Scientist: Our target is a STAS domain-containing protein from Mycobacteriaceae, and the sequence may cover just one domain of it.

The target sequence is: MSVIDQNASRFAARTKSGVISLFSSTDDTARFTAHWHRPSAVLVRAAGEIDAVNARHLVEYATRYLDGHRTLVLDLQGLQFFGTDGLVALDQIRRHCAVQGIEWSVVPGRAVTKLLDISGDSSTFPLSDSIPDVWRKLAL

The starting minibinder, 63 residues long, is: MPEEDLPPEEEYSERLRRRLVRKVKERMAAEGVSEEEMEALARKQGTSKLDLFLRMQEERDAQ

Here is the predicted structure of the unmutated complex.
């Protein structure tokens, strides 16, 4: 049996400061990639669906590469569904960043924006309209 | 001495989860959605009534 390592996939953006994509969810409903941007920023993208089965993977991916880094950018625009467990995961990421002194921003997309509107949490998280807007706000 | 039940982070997340459940239920009620009917449908689909409600809203918005 080959070692799948939880359906991990890997690729790199060779034209920037290094990138690794390490995991797909074992249930195959969500995909995550991570990219390094100068000088201490990690960009994590998520696509597919986030529900109770895989919400913990969002936390794991968002926090795995933050040791020693100062900035996290979450790009959630590729999510087609974002359930209540996803919002709990996002709040866990918020707490992690606050404790570790990590600056972060979220590009939520339609699904995440909807849930934040329902829950009344649109001001709880550092939301941006687009990835270029994030880089401008973070002076990156 | 009284026992401390949960680590602060887990207790915090549980409070957030309860608040979120309440907010989604309030939205369901405001839209006239029966919790009981939604729960029955969700059980058939192996999901929660709250996530089913959110999925149905996504389907309406996509049309």
């Amino acid at each position: 049996m080959s070692v799948i390592d939880q359906n991990a996939s890997r690729f790199a953006a060779r034209t920037k400061s290094g990138v690794i994509s390490l995991f797909s969810s074992t249930d195959d409903t969500a995909r995550f990639t991570a990219h390094w941007h100068r000088p201490s920023a990690v960009l994590v993208r998520a696509a597919g669906e986030i529900d109770a089965v895989n919400a913990r993977h969002l936390v794991e991916y968002a926090t795995r590469y933050l040791d020693g880094h100062r900035t996290l950018v979450l790009d959630l625009q590729g999510l087609q569904f974002f359930g209540t467990d996803g919002l709990v995961a996002l709040d866990q990421i918020r707490r992690h960043c606050a404790v570790q002194g990590i600056e972060w921003s979220v590009v939520p997309g339609r699904a995440v924006t909807k849930l934040l509107d329902i829950s009344g949490d649109s001001s709880t998280f550092p939301l941006s309209d687009s990835i270029p807007d994030v880089w401008r706000k973070l002076a990156l | 001495m009284p026992e401390e039940d949960l680590p602060p982070e887990e207790e915090y997340s549980e409070r957030l989860r309860r608040r979120l459940v309440r907010k989604v239920k309030e939205r369901m009620a405001a839209e006239g959605v029966s919790e009981e009917e939604m729960e029955a449908l969700a059980r058939k689909q192996g999901t929660s009534k709250l996530d089913l409600f959110l999925r149905m809203q996504e389907e309406r918005d996509a049309q």

What is the site like?

Colleague: It combines helices and loops. The target offers nonpolar side chains at F81, L87, V88, L115 and I118, among charged ones such as E49, D85, R95, R110 and K114. Binder helix 1 runs from target R95 past V88 to I118, while helix 3 covers target F81 and K114. All the structures and binding effects we discuss are computed predictions, not measurements.

Scientist: The opening round makes the swap E9D in binder helix 1. What happens?

Colleague: Predicted binding is essentially unchanged. Binder E9 rests against target R95, and the shorter aspartate forms a salt bridge with it. Either acid seems to suit that positive neighbor, and we keep the starting design.

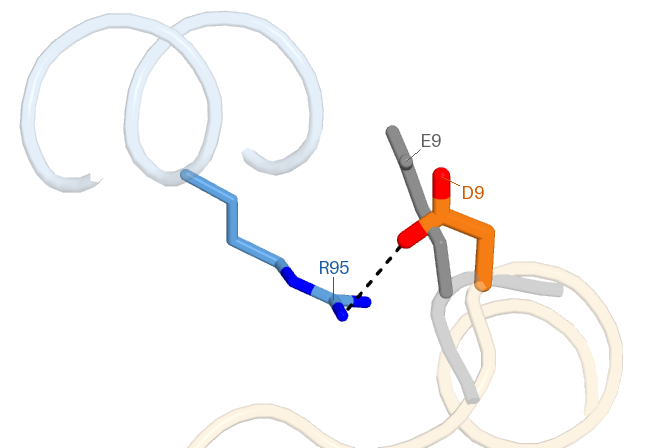
Binder swap E9D beside target R95, with the old side chain in gray, the new one in orange and the target in blue. Dashes in these pictures mark polar contacts in a single prediction; the description keeps to bonds found in a majority of the models.

Scientist: What about R17H in helix 1 with R55S in helix 3?

Colleague: The calculation disfavors the pair. Binder R17 has a salt bridge to target D85, while binder R55 pairs with the target's E49 and D51 and lies against its F81. The variant cannot be placed reliably. Removing positive charge near those acids may hurt, but neither swap is isolated.

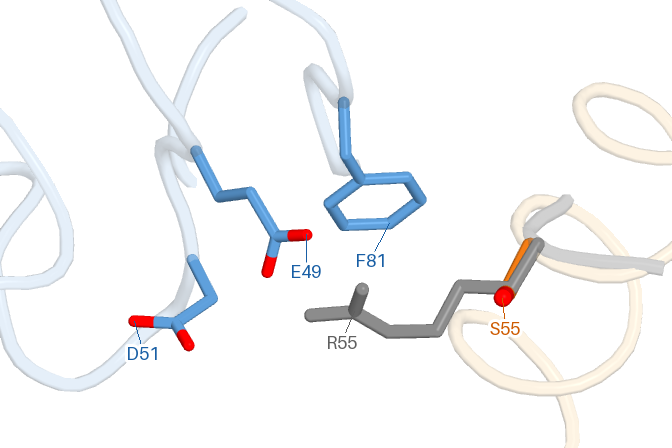
R55S laid onto the earlier design's pose, near target E49, D51 and F81.

Scientist: And E9Y with V24S, both in helix 1?

Colleague: That variant is predicted to bind more weakly. It gives up the acid beside target R95 and puts a polar serine where valine grazes target T84, L115 and I118. Either could matter, and its position is too uncertain to describe new contacts.

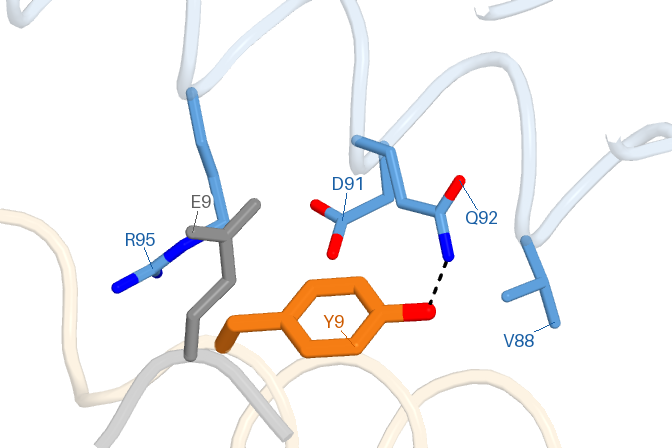
E9Y with target V88, D91, Q92 and R95.

Scientist: How do L54E and Q57D fare in helix 3?

Colleague: They are disfavored, with no dependable model of the complex. Binder L54 sits against target F81 and L115, and Q57 makes a backbone hydrogen bond with target K114. A charge in that oily patch is plausibly costly, though Q57D may contribute.

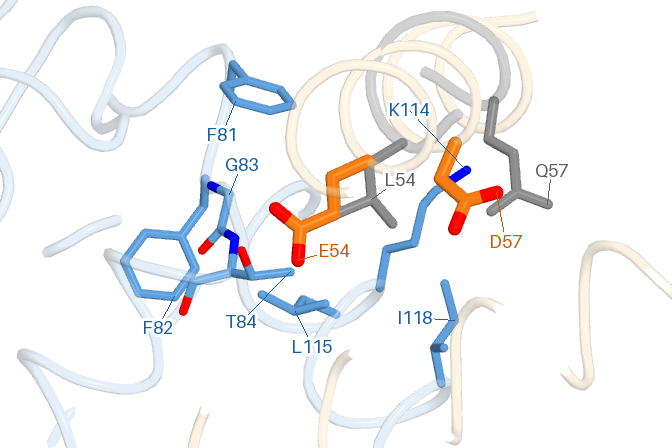
L54E and Q57D laid onto the earlier design's pose, near target F81, K114 and L115.

Scientist: Suppose we combine P8W in helix 1 with R55F.

Colleague: Weaker binding is predicted, and the binder shifts. Its P8 only brushes target R95, whereas tryptophan makes a backbone hydrogen bond there. Binder F55 loses the arginine's salt bridges and meets target F11 instead of F81. Those bridges may help hold helix 3 in place.

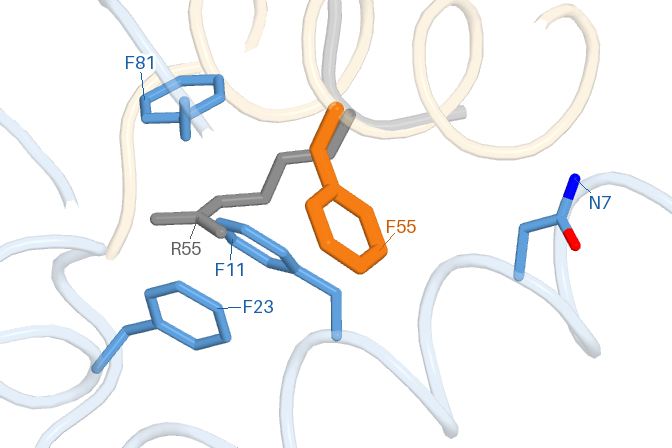
R55F with the old binder laid onto the new pose, showing target N7, F11, F23 and F81.

Scientist: What does E9K with L54R do?

Colleague: This pair is disfavored by the calculation, and its placement is unclear. In the starting arrangement, lysine would face the target's positive R95, and arginine would bring charge against its F81 and L115. Both look like chemical mismatches.

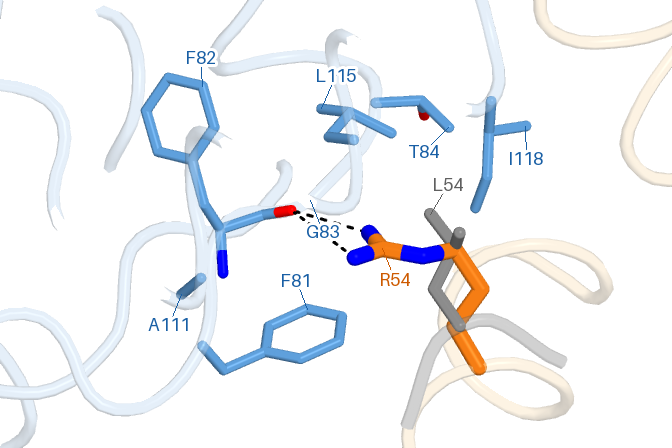
L54R among target F81, F82, L115 and I118.

Scientist: This round pairs E9D with K23R in helix 1. What is the result?

Colleague: The prediction is about level. Binder D9 stays against target R95, and R23 keeps the lysine's contact with target S119 while adding a hydrogen bond to its backbone. That brings no evident benefit, so neither swap is kept.

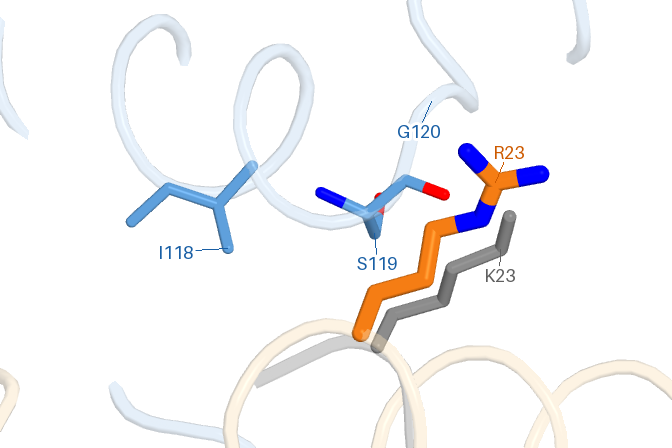
K23R beside target I118, S119 and G120.

Scientist: And K23Q alone?

Colleague: It is predicted to bind more weakly. The glutamine touches target I118, where lysine touches S119. Since arginine is tolerated, I infer a preference for a long, positive side chain, although no salt bridge explains it.

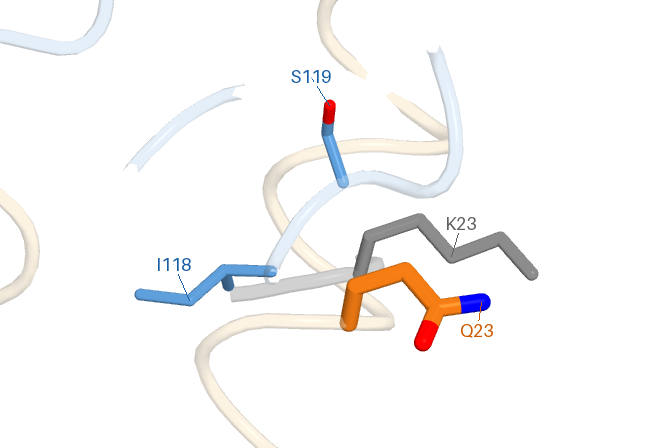
K23Q beside target I118 and S119.

Scientist: How about the helix 1 neighbors L16V and R17K?

Colleague: The calculation disfavors them. Binder position 16 trades contact with target D91 for L87, while lysine preserves the arginine's salt bridge to target D85 and contact with V88. The contacts offer no clear cause. The starting design remains the best design so far.

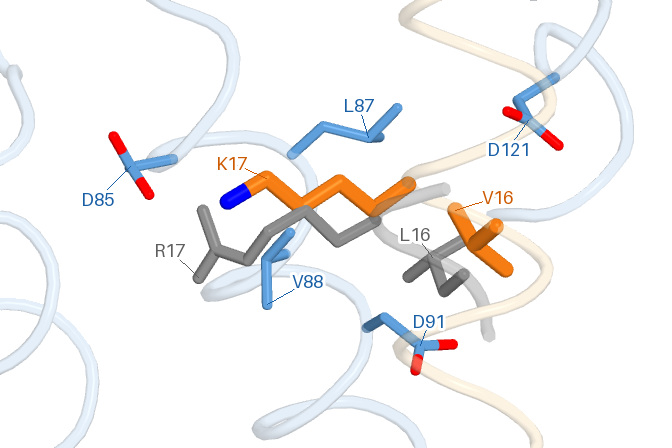
L16V and R17K with target D85, L87, V88 and D91.

Scientist: What comes of L20I in helix 1 with E58L in helix 3?

Colleague: Much tighter binding is predicted, and both swaps carry forward. Binder I20 keeps target T84 and L87 but no longer reaches L115 and S119. Binder L58 gives up a salt bridge to target R110, stays against R110, A111 and K114, and adds F81. Covering that aromatic ring with leucine could explain the gain, but the swaps share the credit.

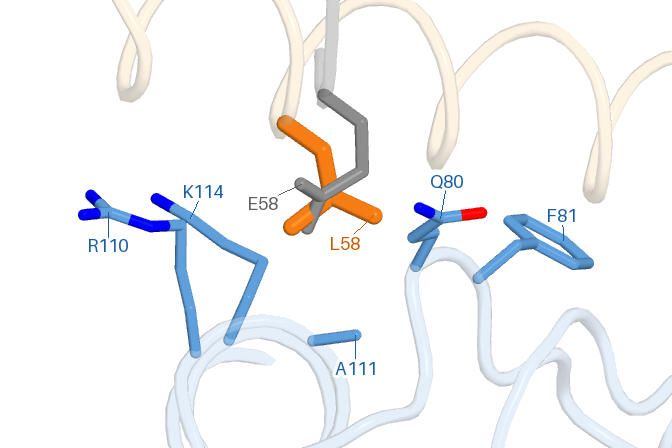
E58L with target F81, R110, A111 and K114.

Scientist: On that design, what about R17P with D51Y in binder helix 3?

Colleague: They are disfavored. Proline still touches target V88 but loses the salt bridge to D85, and it may distort the helix. Tyrosine lies against target F81, as the aspartate does. Binder Y12 also loses its packing against target R95.

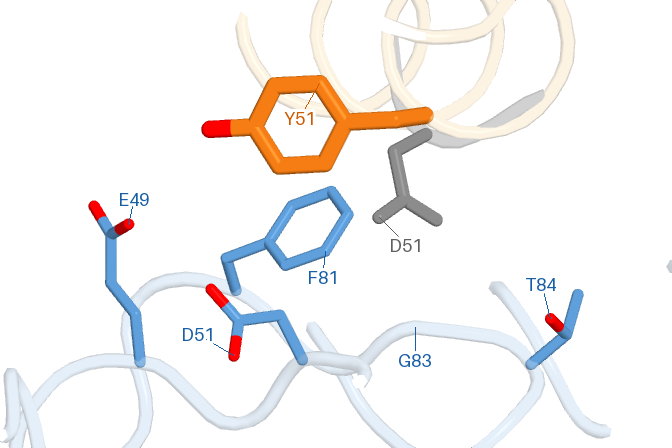
Binder swap D51Y near the target's E49, D51, F81 and T84.

Scientist: What does S13N do by itself in helix 1?

Colleague: It is favored by the calculation and gives the best design so far. Serine hardly reaches target V88 and Q92, whereas asparagine settles against both and hydrogen-bonds to target R95. Its longer reach and polar amide probably help. Nearby, binder L16 takes over from R17 in contacting target V88.

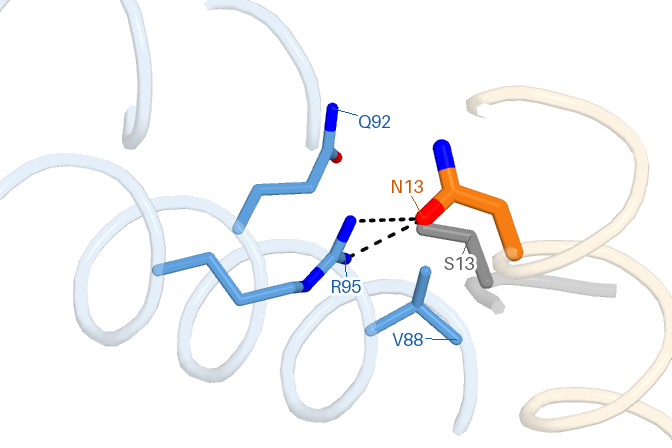
S13N with target V88, Q92 and R95.

Scientist: Then how does N13F with V24A compare?

Colleague: It is predicted to bind far more weakly. Phenylalanine still meets target V88 and Q92 but cannot make the hydrogen bond to R95. Alanine largely withdraws from target I118, which binder V24 now rests against. Either loss, or both, could be responsible.

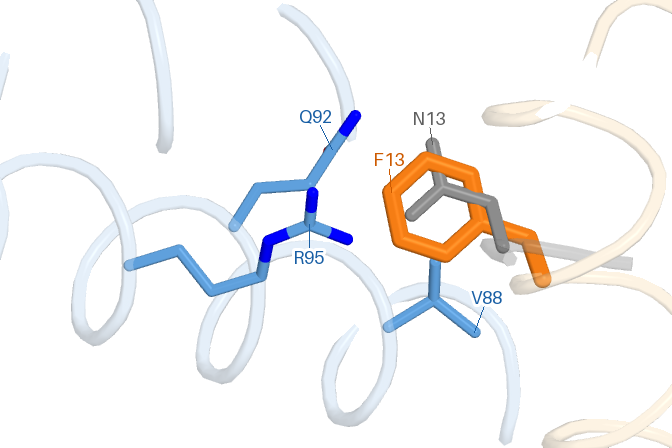
N13F with target V88, Q92 and R95.

Scientist: And L16N with R27L, both in helix 1?

Colleague: Predicted binding hardly moves, so neither is adopted. Asparagine loosens the contacts with target V88 and D91. Binder L27 stays against target I118 and removes a positive charge near K114. Meanwhile, binder R17 regains target V88 and binder V24 loses target I118. Gains and losses may cancel.

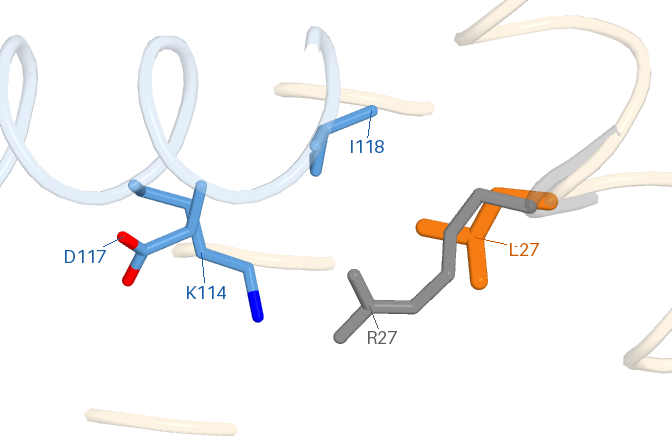
R27L near target K114, D117 and I118.

Scientist: What happens with N13P alone?

Colleague: The calculation disfavors it. Proline only skims target V88 and R95, losing the asparagine's hydrogen bond and its contact with Q92. That supports a role for the amide, though proline could also disturb the helix.

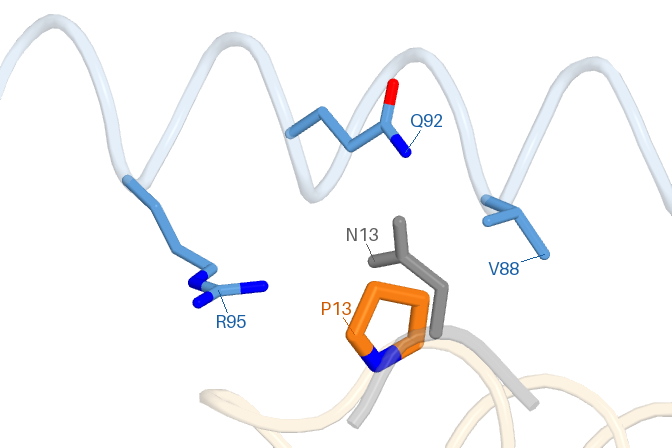
N13P with target V88, Q92 and R95.

Scientist: In helix 3, how do L58I and D61Q fare?

Colleague: They make no appreciable difference to the prediction and are left out. Isoleucine keeps target F81, A111 and K114, without the leucine's backbone hydrogen bond to R110. Glutamine replaces a salt bridge to target K114 with packing against R110 and K114, so that bridge seems dispensable here.

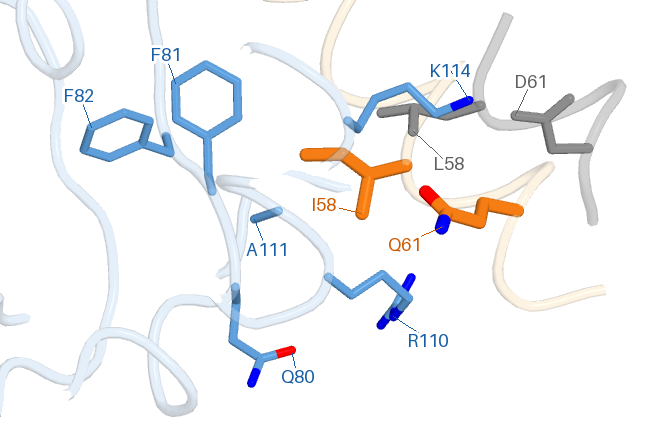
L58I and D61Q with target F81, R110, A111 and K114.

Scientist: What about K49A and L50A in the same helix?

Colleague: The variant is predicted to bind more tightly and becomes the best design so far. Neither original residue contacts the target consistently, and of the alanines only A50 grazes it, at T84. Elsewhere, binder V21 gains contact with target T84, binder D51 gains hydrogen bonds to it, and binder L54 leaves target F81. Smaller side chains may let the helices settle differently, an indirect explanation at best.

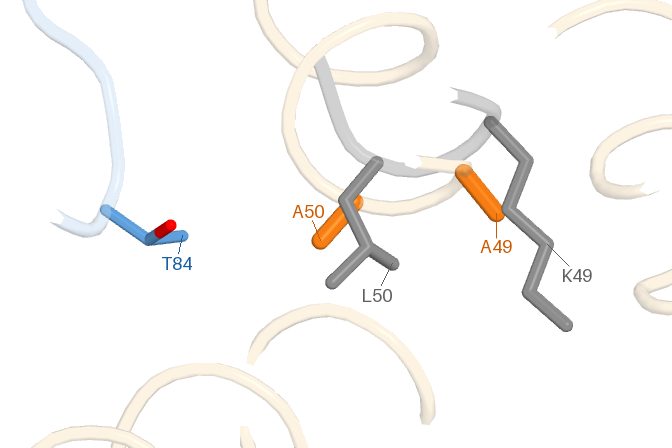
K49A and L50A with target T84.

Scientist: And a round combining I20T with L54Y?

Colleague: It is strongly disfavored by the calculation. Threonine retains target T84 and L87. Tyrosine keeps the leucine's contacts with target G83 and L115, adds F81, F82 and K114, and hydrogen-bonds to the backbone of F82 and A111. Binder D51 loses a hydrogen bond to target T84, but the contacts hardly explain so large a drop. The ring's bulk or threonine's polarity may be costly.

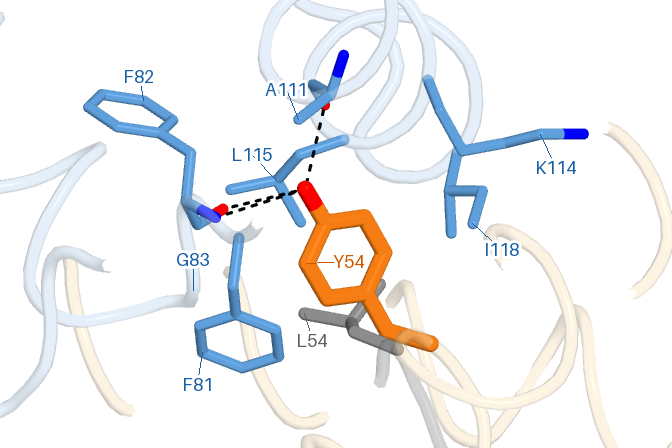
L54Y among target F81, F82, G83, A111, K114 and L115.

Scientist: Which design is best overall?

Colleague: The one carrying S13N, L20I, K49A, L50A and E58L. It is predicted to bind far more tightly than the start, and its interface is modelled with confidence.

Its sequence is: MPEEDLPPEEEYNERLRRRIVRKVKERMAAEGVSEEEMEALARKQGTSAADLFLRMQLERDAQ

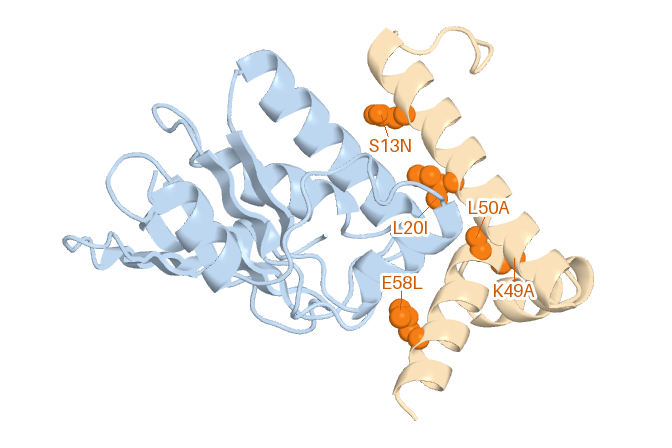
The whole final complex, with the target pale blue, the binder pale orange and side chains that differ from the start as orange spheres.

Scientist: So what does this target want from a binder?

Colleague: The predictions favor medium-sized aliphatic side chains at the center: binder I20 against target T84 and L87, V24 against target I118, L54 against target L115, and leucine or isoleucine at 58 against target F81 and A111. Small residues at binder positions 49 and 50 are favored together.

Around that center, they favor matched polar partners. The clearest case is binder N13, reaching target V88, Q92 and R95. They also support keeping an acid at binder position 9 near target R95, arginines at 17 and 55 facing target D85 and E49, and lysine or arginine at 23 beside target S119.

Scientist: And what should a designer avoid?

Colleague: On the binder, N13P and K23Q are each disfavored alone. Charge or a bulky ring at 54, shrinking V24, and replacing R17 or R55 are disfavored too, but only in paired swaps, so those lessons are less certain. Overall, the predictions favor modest nonpolar side chains over the target's oily patch, bordered by polar ones that reach their partners.